# Reviewing a minibinder against restriction endonuclease subunit S

The site on restriction endonuclease subunit S from Oscillatoriophycideae posed a problem of mixed chemistry. Its helices exposed aliphatic and aromatic side chains among polar and charged ones, beside a loop carrying an acid. A binder had to cover the greasy surface without stranding those polar groups away from water.

Target sequence: MSIPPKIQILINQLDRQLNEIEQQAAQGINLLRSLLSYFPENVILMQYFAYLNTILFFLETARRQIQTTIDTISDEDVPRELIQEAGEDLGMLQGKIIEEKIRLQRLIDFLGNNP

Starting minibinder, 94 residues: DEDDEDDEEVEELIEELEEAIERGDDAEVLVDLGSRLLDAATPGTFKQALRAISKAFLAEEAYTPEEYQLFGFLGRLVQAKYKKLQAEARARAA

Modelled complex:
């Protein structure tokens, strides 16, 4: 049994978006490491590691959710209700991904302008 | 003079953390030592503690995502300790 084309398109979009967030998080980590080397006692810089940890955990959780969804709807004789539910769950996940991307960009902009 | 024994504990933990960094110990070890250091830190030793913890974060050129999660958790502990010390300072001034 193959995954419905519309859900496969959504999965591909989610994967691209998660890769973009991962690259941005790596940029944020590199920037924080550089700033921390100059300001090793700065509480605010240390607090931003907690936020980036949240992003890295979110990426792991999101990828796990996508894989679990794939596994659920790849079986033979999958009910139409489960396929519909999967699409709705992935759509909600995409909303969360967009929110995290916006928040991460704001942090990167702040660190670049206000170190 | 009770603060003298707390300062000695902080100094010992800093030394232990710095030795673990030099040995290349795992991130779990560094974060455990960092969290114990934060717990022991006083207002007078807090910045010294932060400097040691920052060295731990910078000890490797890069960490895996899982290792960065551990250091992110340590960053939350830093925030919590900072707020606690600020609250204690306000209570003392009252």
């Amino acid at each position: 049994m193959s995954i419905p084309p519309k859900i496969q398109i959504l999965i591909n979009q989610l994967d691209r978006q998660l890769n973009e967030i991962e690259q941005q998080a790596a940029q944020g980590i590199n920037l924080l490491r550089s700033l921390l080397s100059y300001f090793p006692e700065n509480v605010i810089l240390m607090q931003y590691f907690a936020y980036l940890n949240t992003i890295l955990f979110f990426l792991e959780t999101a990828r796990r959710q996508i894989q679990t969804t794939i596994d659920t709807i790849s079986d033979e004789d999958v009910p139409r209700e489960l396929i519909q539910e999967a699409g709705e769950d992935l759509g909600m996940l995409q909303g969360k991904i967009i929110e995290e991307k916006i928040r991460l960009q704001r942090l990167i902009d702040f660190l670049g302008n206000n170190p | 003079d009770e603060d003298d024994e707390d300062d000695e504990e902080v100094e010992e933990l800093i030394e232990e953390l710095e030795e673990a960094i030099e040995r290349g110990d795992d991130a779990e070890v560094l974060v455990d030592l960092g969290s114990r250091l934060l717990d022991a830190a006083t207002p007078g030793t807090f910045k010294q503690a932060l400097r040691a913890i920052s060295k731990a974060f910078l000890a490797e050129e890069a960490y895996t995502p899982e290792e960065y999660q551990l250091f992110g958790f340590l960053g939350r502990l830093v925030q919590a300790k900072y707020k606690k010390l600020q609250a204690e300072a306000r209570a003392r001034a009252a």

The binder initially met the site through helices 3 and 4 and the loop between them. Each mutant was made from the running best and compared with it. All structures and binding outcomes described here came from computation, not measurement.

## 1. F57D

F57D was predicted to impair binding severely. On binder helix 3, Phe57 had rested against target Leu36 and Phe49 while its backbone hydrogen-bonded to target Arg33. The mutant could not be placed reliably, probably because burying a carboxylate among hydrophobic side chains is costly.

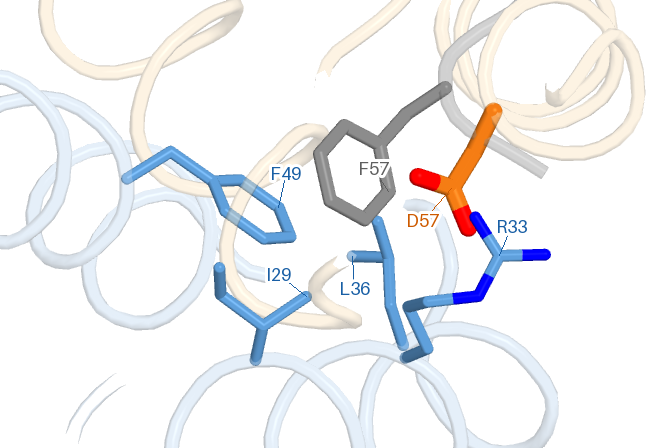
F57D overlaid on the earlier pose, with the old side chain gray, the new one orange, and target Ile29, Arg33, Leu36 and Phe49 blue. Throughout, dashed lines are the polar contacts of just the one model drawn; the discussion ignores those that don't recur across predictions.

## 2. Q69R

Q69R was expected to make little difference. On binder helix 4, Gln69 had touched target Phe57, whereas arginine formed a salt bridge with target Glu60 instead. The exchange may have been roughly even, and the starting design remained the running best.

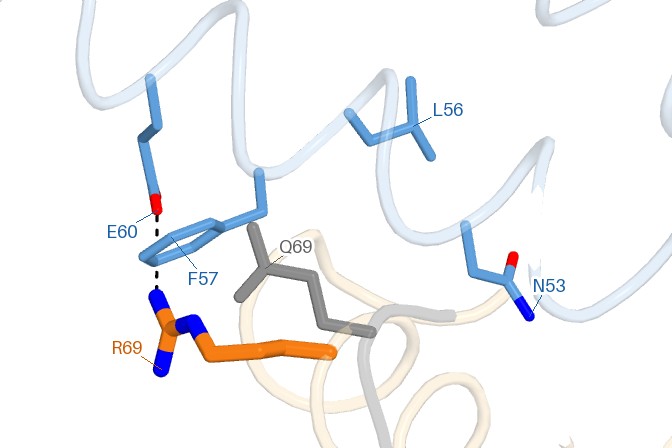
Q69R beside target Asn53, Leu56, Phe57 and Glu60.

## 3. P65A

The P65A mutation was computed to be neutral. Neither proline nor alanine made lasting contact with the target from this position early in binder helix 4, so there was apparently little to gain or lose.

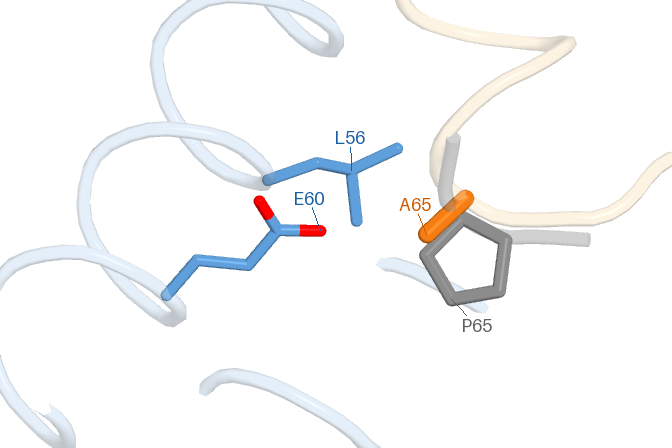
P65A with target Leu56 and Glu60.

## 4. V78I

V78I was expected to hurt binding. Val78, on binder helix 4, had fitted against target Val43 and Met46, and the mutant gave no dependable model of the complex. Isoleucine keeps the branching and hydrophobicity of valine, so its extra carbon may have crowded a close fit.

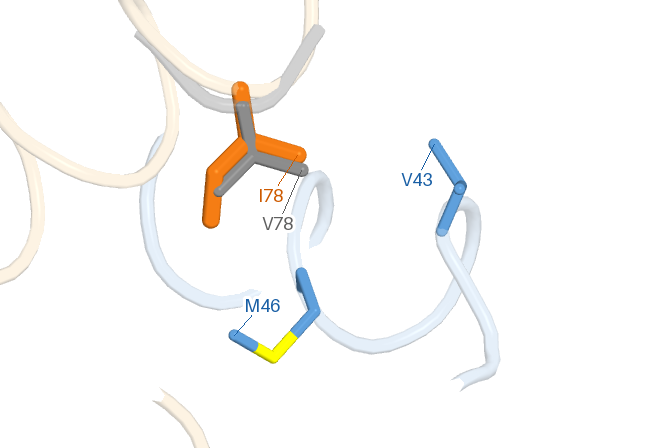
V78I next to target Val43 and Met46.

## 5. Y82I

Y82I was computed to be strongly unfavorable. Farther along binder helix 4, Tyr82 had covered target Val43, but with isoleucine the binding arrangement became uncertain. A shorter, branched side chain probably could not reproduce the reach and flat face of the ring.

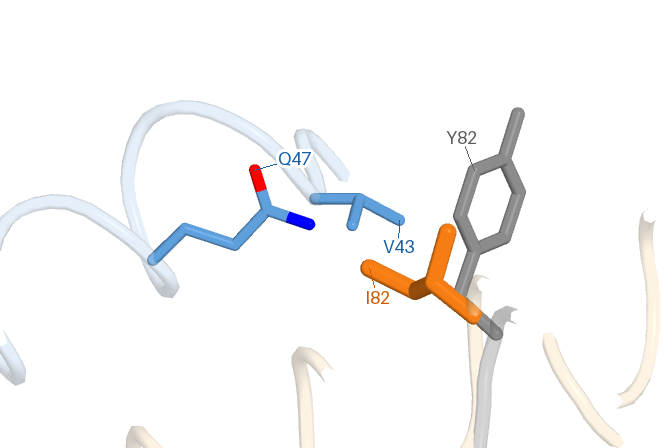
Y82I superimposed on the earlier pose, with target Val43 and Gln47.

## 6. E61K

The charge reversal E61K was predicted to impair binding. Glu61, in the binder loop, had only grazed target Arg33, and lysine found no steady partner. The neighboring binder Glu60 also lost its backbone hydrogen bond to that arginine, suggesting that the new positive charge disturbed the loop's approach.

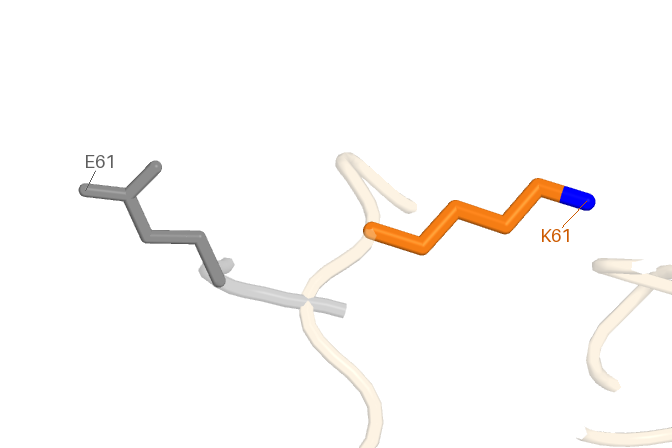
E61K with the old binder laid onto the new pose and no target residue close enough to draw.

## 7. L50V

L50V left predicted binding about the same. On binder helix 3, Leu50 had contacted target Glu41, while valine also reached target Val43 and Met46. Binder Phe57 meanwhile lost contact with target Leu36, which may have offset the gain. Leucine was retained.

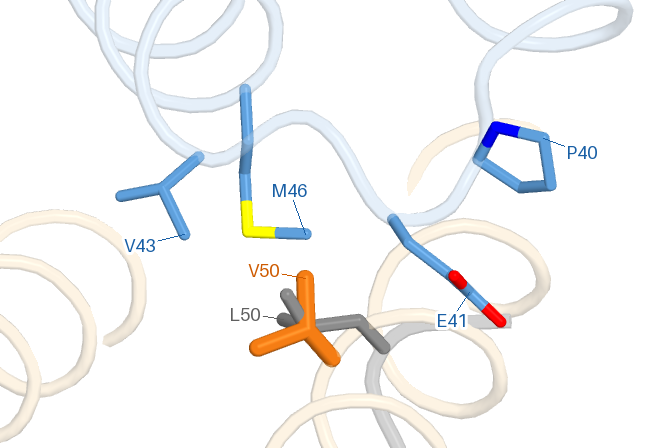
L50V among target Pro40, Glu41, Val43 and Met46.

## 8. R51Q

R51Q was expected to hurt badly. Arg51, on binder helix 3, had lain along target Pro40 and Glu41 and formed a salt bridge with the latter. No trustworthy complex emerged with the shorter, neutral glutamine, consistent with that charge pair anchoring the helix to the target loop.

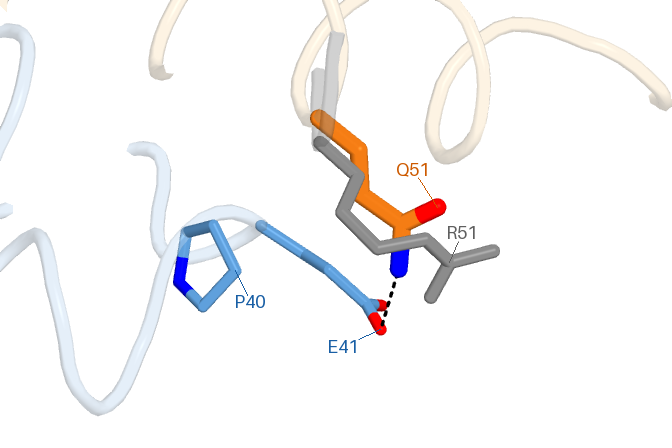
R51Q beside target Pro40 and Glu41.

## 9. L58F

L58F was computed to be unfavorable. Near the end of binder helix 3, Leu58 had nestled against target Arg33, Leu36 and Ser37. The mutant's placement was uncertain, perhaps because a broad, rigid ring did not fit the space that leucine occupied.

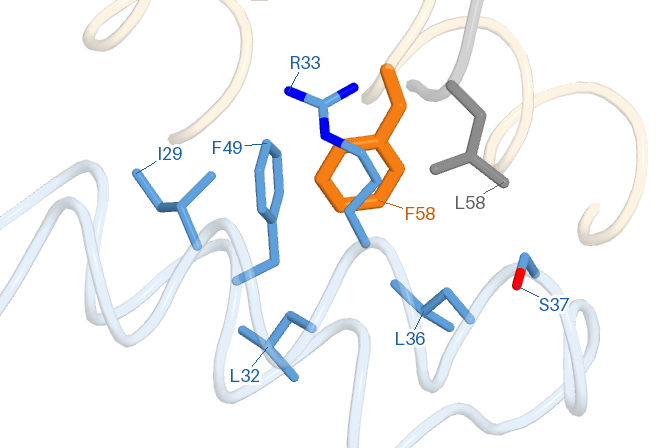
L58F with target Ile29, Leu32, Arg33, Leu36, Ser37 and Phe49.

## 10. L58Y

At the same position, L58Y was predicted to impair binding greatly. Again, no reliable arrangement replaced the leucine's contacts with target Arg33, Leu36 and Ser37. Both aromatic mutants pointed to a limit on size or shape, and tyrosine may have added the cost of burying a hydroxyl.

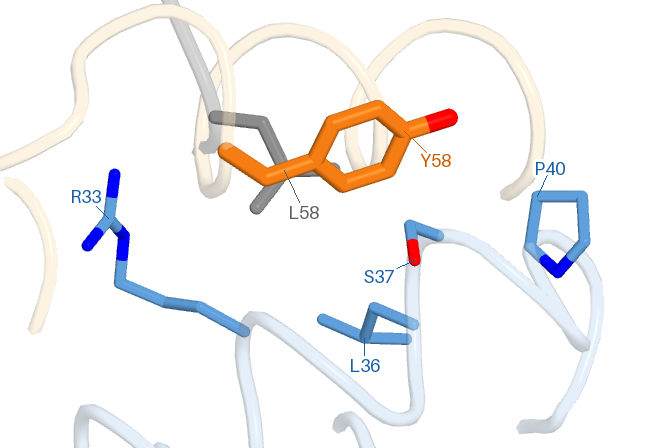
L58Y near target Arg33, Leu36, Ser37 and Pro40.

## 11. Y82F

Y82F was expected neither to help nor to hurt. Phenylalanine preserved the contact that binder Tyr82 had made with target Val43. Together with Y82I, this suggested that the ring mattered and the hydroxyl was dispensable. The running best kept tyrosine.

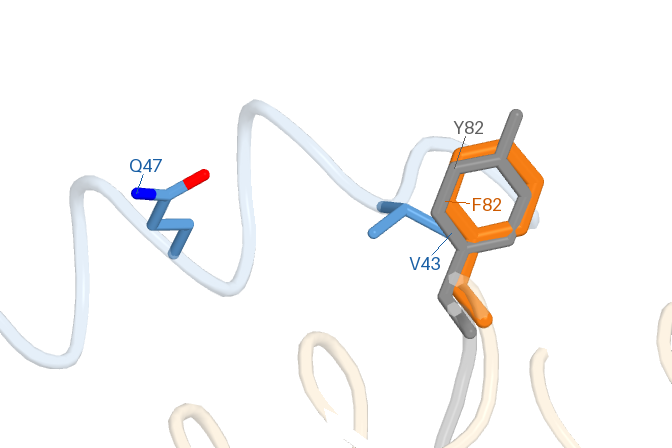
Y82F alongside target Val43 and Gln47.

## 12. K47H

The computed effect of K47H was negligible. Lys47, on binder helix 3, had leaned against target Glu41, and histidine kept that contact while adding a hydrogen bond to it. Binder Gln69, however, lost touch with target Phe57, possibly cancelling any benefit. The mutation was not kept.

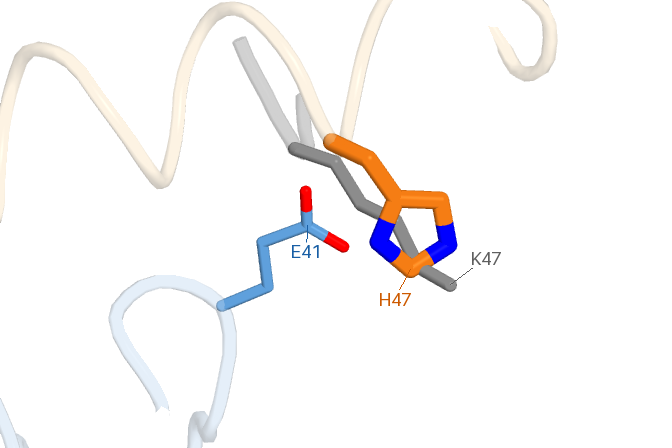
K47H with target Glu41.

## 13. K47E, F57H, E60A and F73Y

Together, K47E, F57H, E60A and F73Y were computed to be highly unfavorable, and the complex could not be modelled with confidence. K47E put an acid where it might repel target Glu41, while F57H offered a more polar ring to target Leu36 and Phe49.

Binder Glu60 had bonded to target Arg33 through its backbone, which alanine could in principle still do, and binder Phe73 had made no persistent contact. The loss could not be assigned to any single mutation.

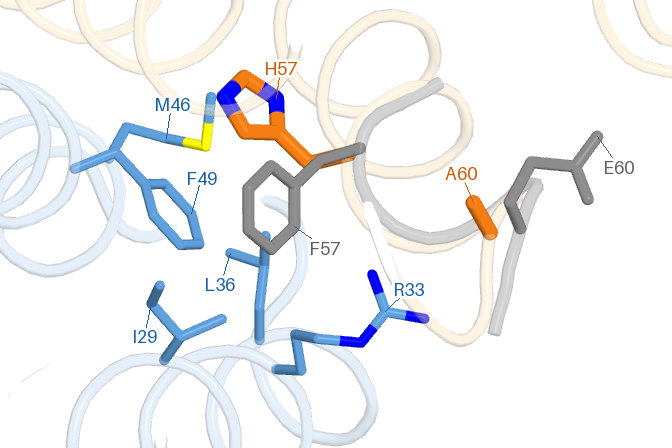
F57H and E60A overlaid on the earlier pose, with target Ile29, Arg33, Leu36, Met46 and Phe49.

## 14. S54T, F57L, Q69R and R76Q

Together, S54T, F57L, Q69R and R76Q were predicted to improve binding, and this mutant became the running best. On binder helix 3, Thr54 retained serine's contacts with target Leu36 and Pro40 and its hydrogen bond to the Pro40 backbone, while bringing an extra methyl group to that nonpolar patch. Binder Leu57 kept the backbone bond to target Arg33 and the contact with Phe49, but touched target Met46 in place of Leu36.

On binder helix 4, Arg69 both lay against target Phe57 and paired with target Glu60. Binder Gln76, like the arginine before it, only brushed target Ala50 and Thr54. Elsewhere, binder Leu50 gained contact with target Val43, and binder Phe71 with target Phe49. Better hydrophobic seating was a plausible explanation, but no mutation could be credited individually, and Q69R alone had been neutral.

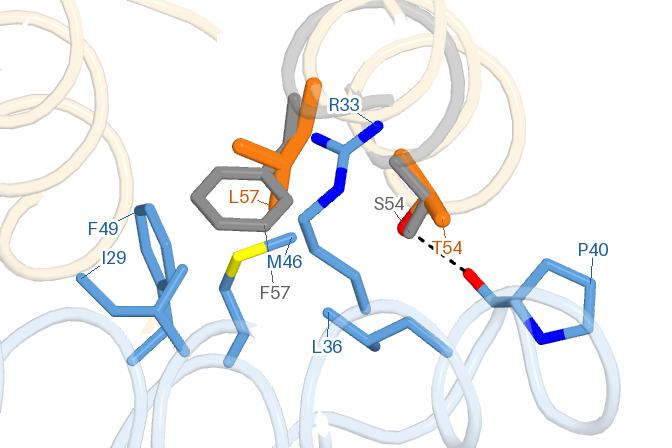
F57L and S54T with target Ile29, Arg33, Leu36, Pro40, Met46 and Phe49.

## 15. T45Q

T45Q was expected to help and was carried forward. Neither threonine nor glutamine steadily touched the target from this position on binder helix 3, so direct contacts did not explain the result.

Other parts of the modelled interface shifted. Binder Tyr63 gained contacts with target Phe49 and Asn53, and binder Pro65 with target Glu60. Binder Glu61 lost a backbone hydrogen bond to target Arg33, and binder Tyr68 parted from target Ile29 and Phe49. The benefit may therefore have been indirect.

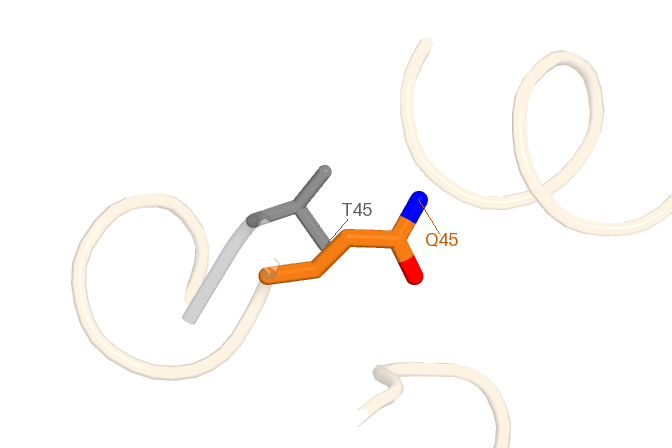
T45Q, with no target residue near enough to be shown.

## 16. Y63L

Y63L was predicted to impair binding and was not kept. From the binder loop, Tyr63 had reached target Phe49 and Asn53, whereas leucine held no stable contact. A long aromatic side chain with a polar tip probably suited this pairing of a ring and an amide better.

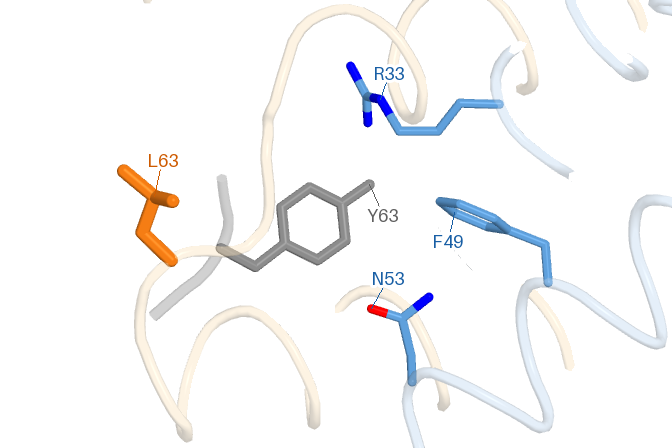
Y63L near target Arg33, Phe49 and Asn53.

## 17. Q79V

Q79V was computed to be favorable and joined the running best. On binder helix 4, both glutamine and valine sat against target Gln47, so no new partner accounted for the gain. A compact, nonpolar side chain may have met the carbon portion of Gln47 at a smaller cost in lost flexibility and hydration.

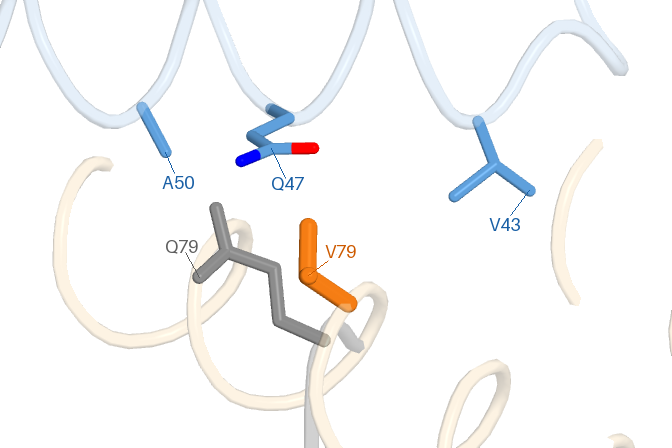
Q79V with target Val43, Gln47 and Ala50.

## 18. P65A

In this background, P65A was predicted to leave binding essentially unchanged. Binder Pro65 now touched target Glu60, and alanine did the same, suggesting that the contact did not need the proline ring. Proline stayed.

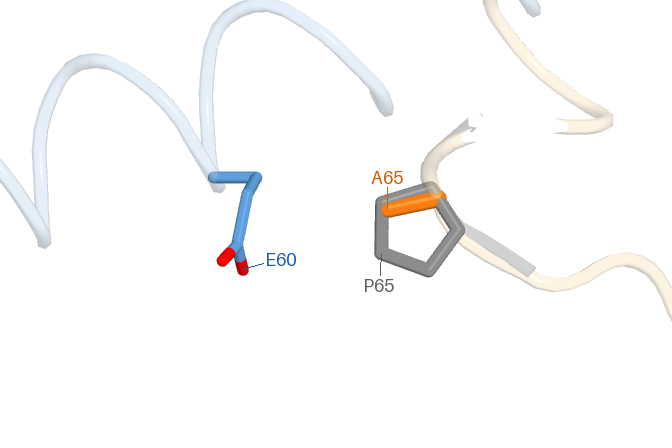
P65A beside target Glu60.

## The resulting design and the target's preferences

The overall best was mutant 17, carrying T45Q, S54T, F57L, Q69R, R76Q and Q79V. It was predicted to bind far better than the starting design, with a confidently modelled interface.

Final sequence: DEDDEDDEEVEELIEELEEAIERGDDAEVLVDLGSRLLDAATPGQFKQALRAITKALLAEEAYTPEEYRLFGFLGQLVVAKYKKLQAEARARAA

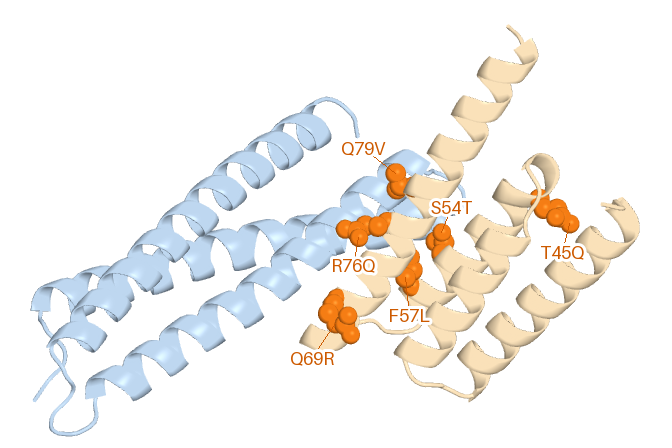
The whole final complex, with the target pale blue, the binder pale orange and side chains that differ from the start as orange spheres.

On binder helix 3, the predictions favored arginine at position 51 opposite target Glu41, a small hydroxyl-bearing residue at 54 against the target Pro40 backbone, a hydrophobic residue at 57 beside target Phe49, and leucine at 58 against target Leu36. In the binder loop, they favored Tyr63 over target Phe49 and Asn53, with the backbone placed to hydrogen-bond to target Arg33.

On binder helix 4, they favored valines at 78 and 79, facing target Met46 and Gln47, and an aromatic ring at 82 over target Val43. Binder Tyr68 and Arg69 covered target Phe57, although the arginine's salt bridge was absent from the final model. Away from the contact surface, glutamine was preferred to threonine at binder position 45.

The predictions argued against an acid at binder position 57, glutamine at 51, lysine at 61, aromatic rings at 58, added bulk at 78, and branched aliphatic replacements for the rings at 63 and 82. Overall, they favored hydrophobic side chains matched in shape to each patch, with polar partners for target Arg33 and Glu41.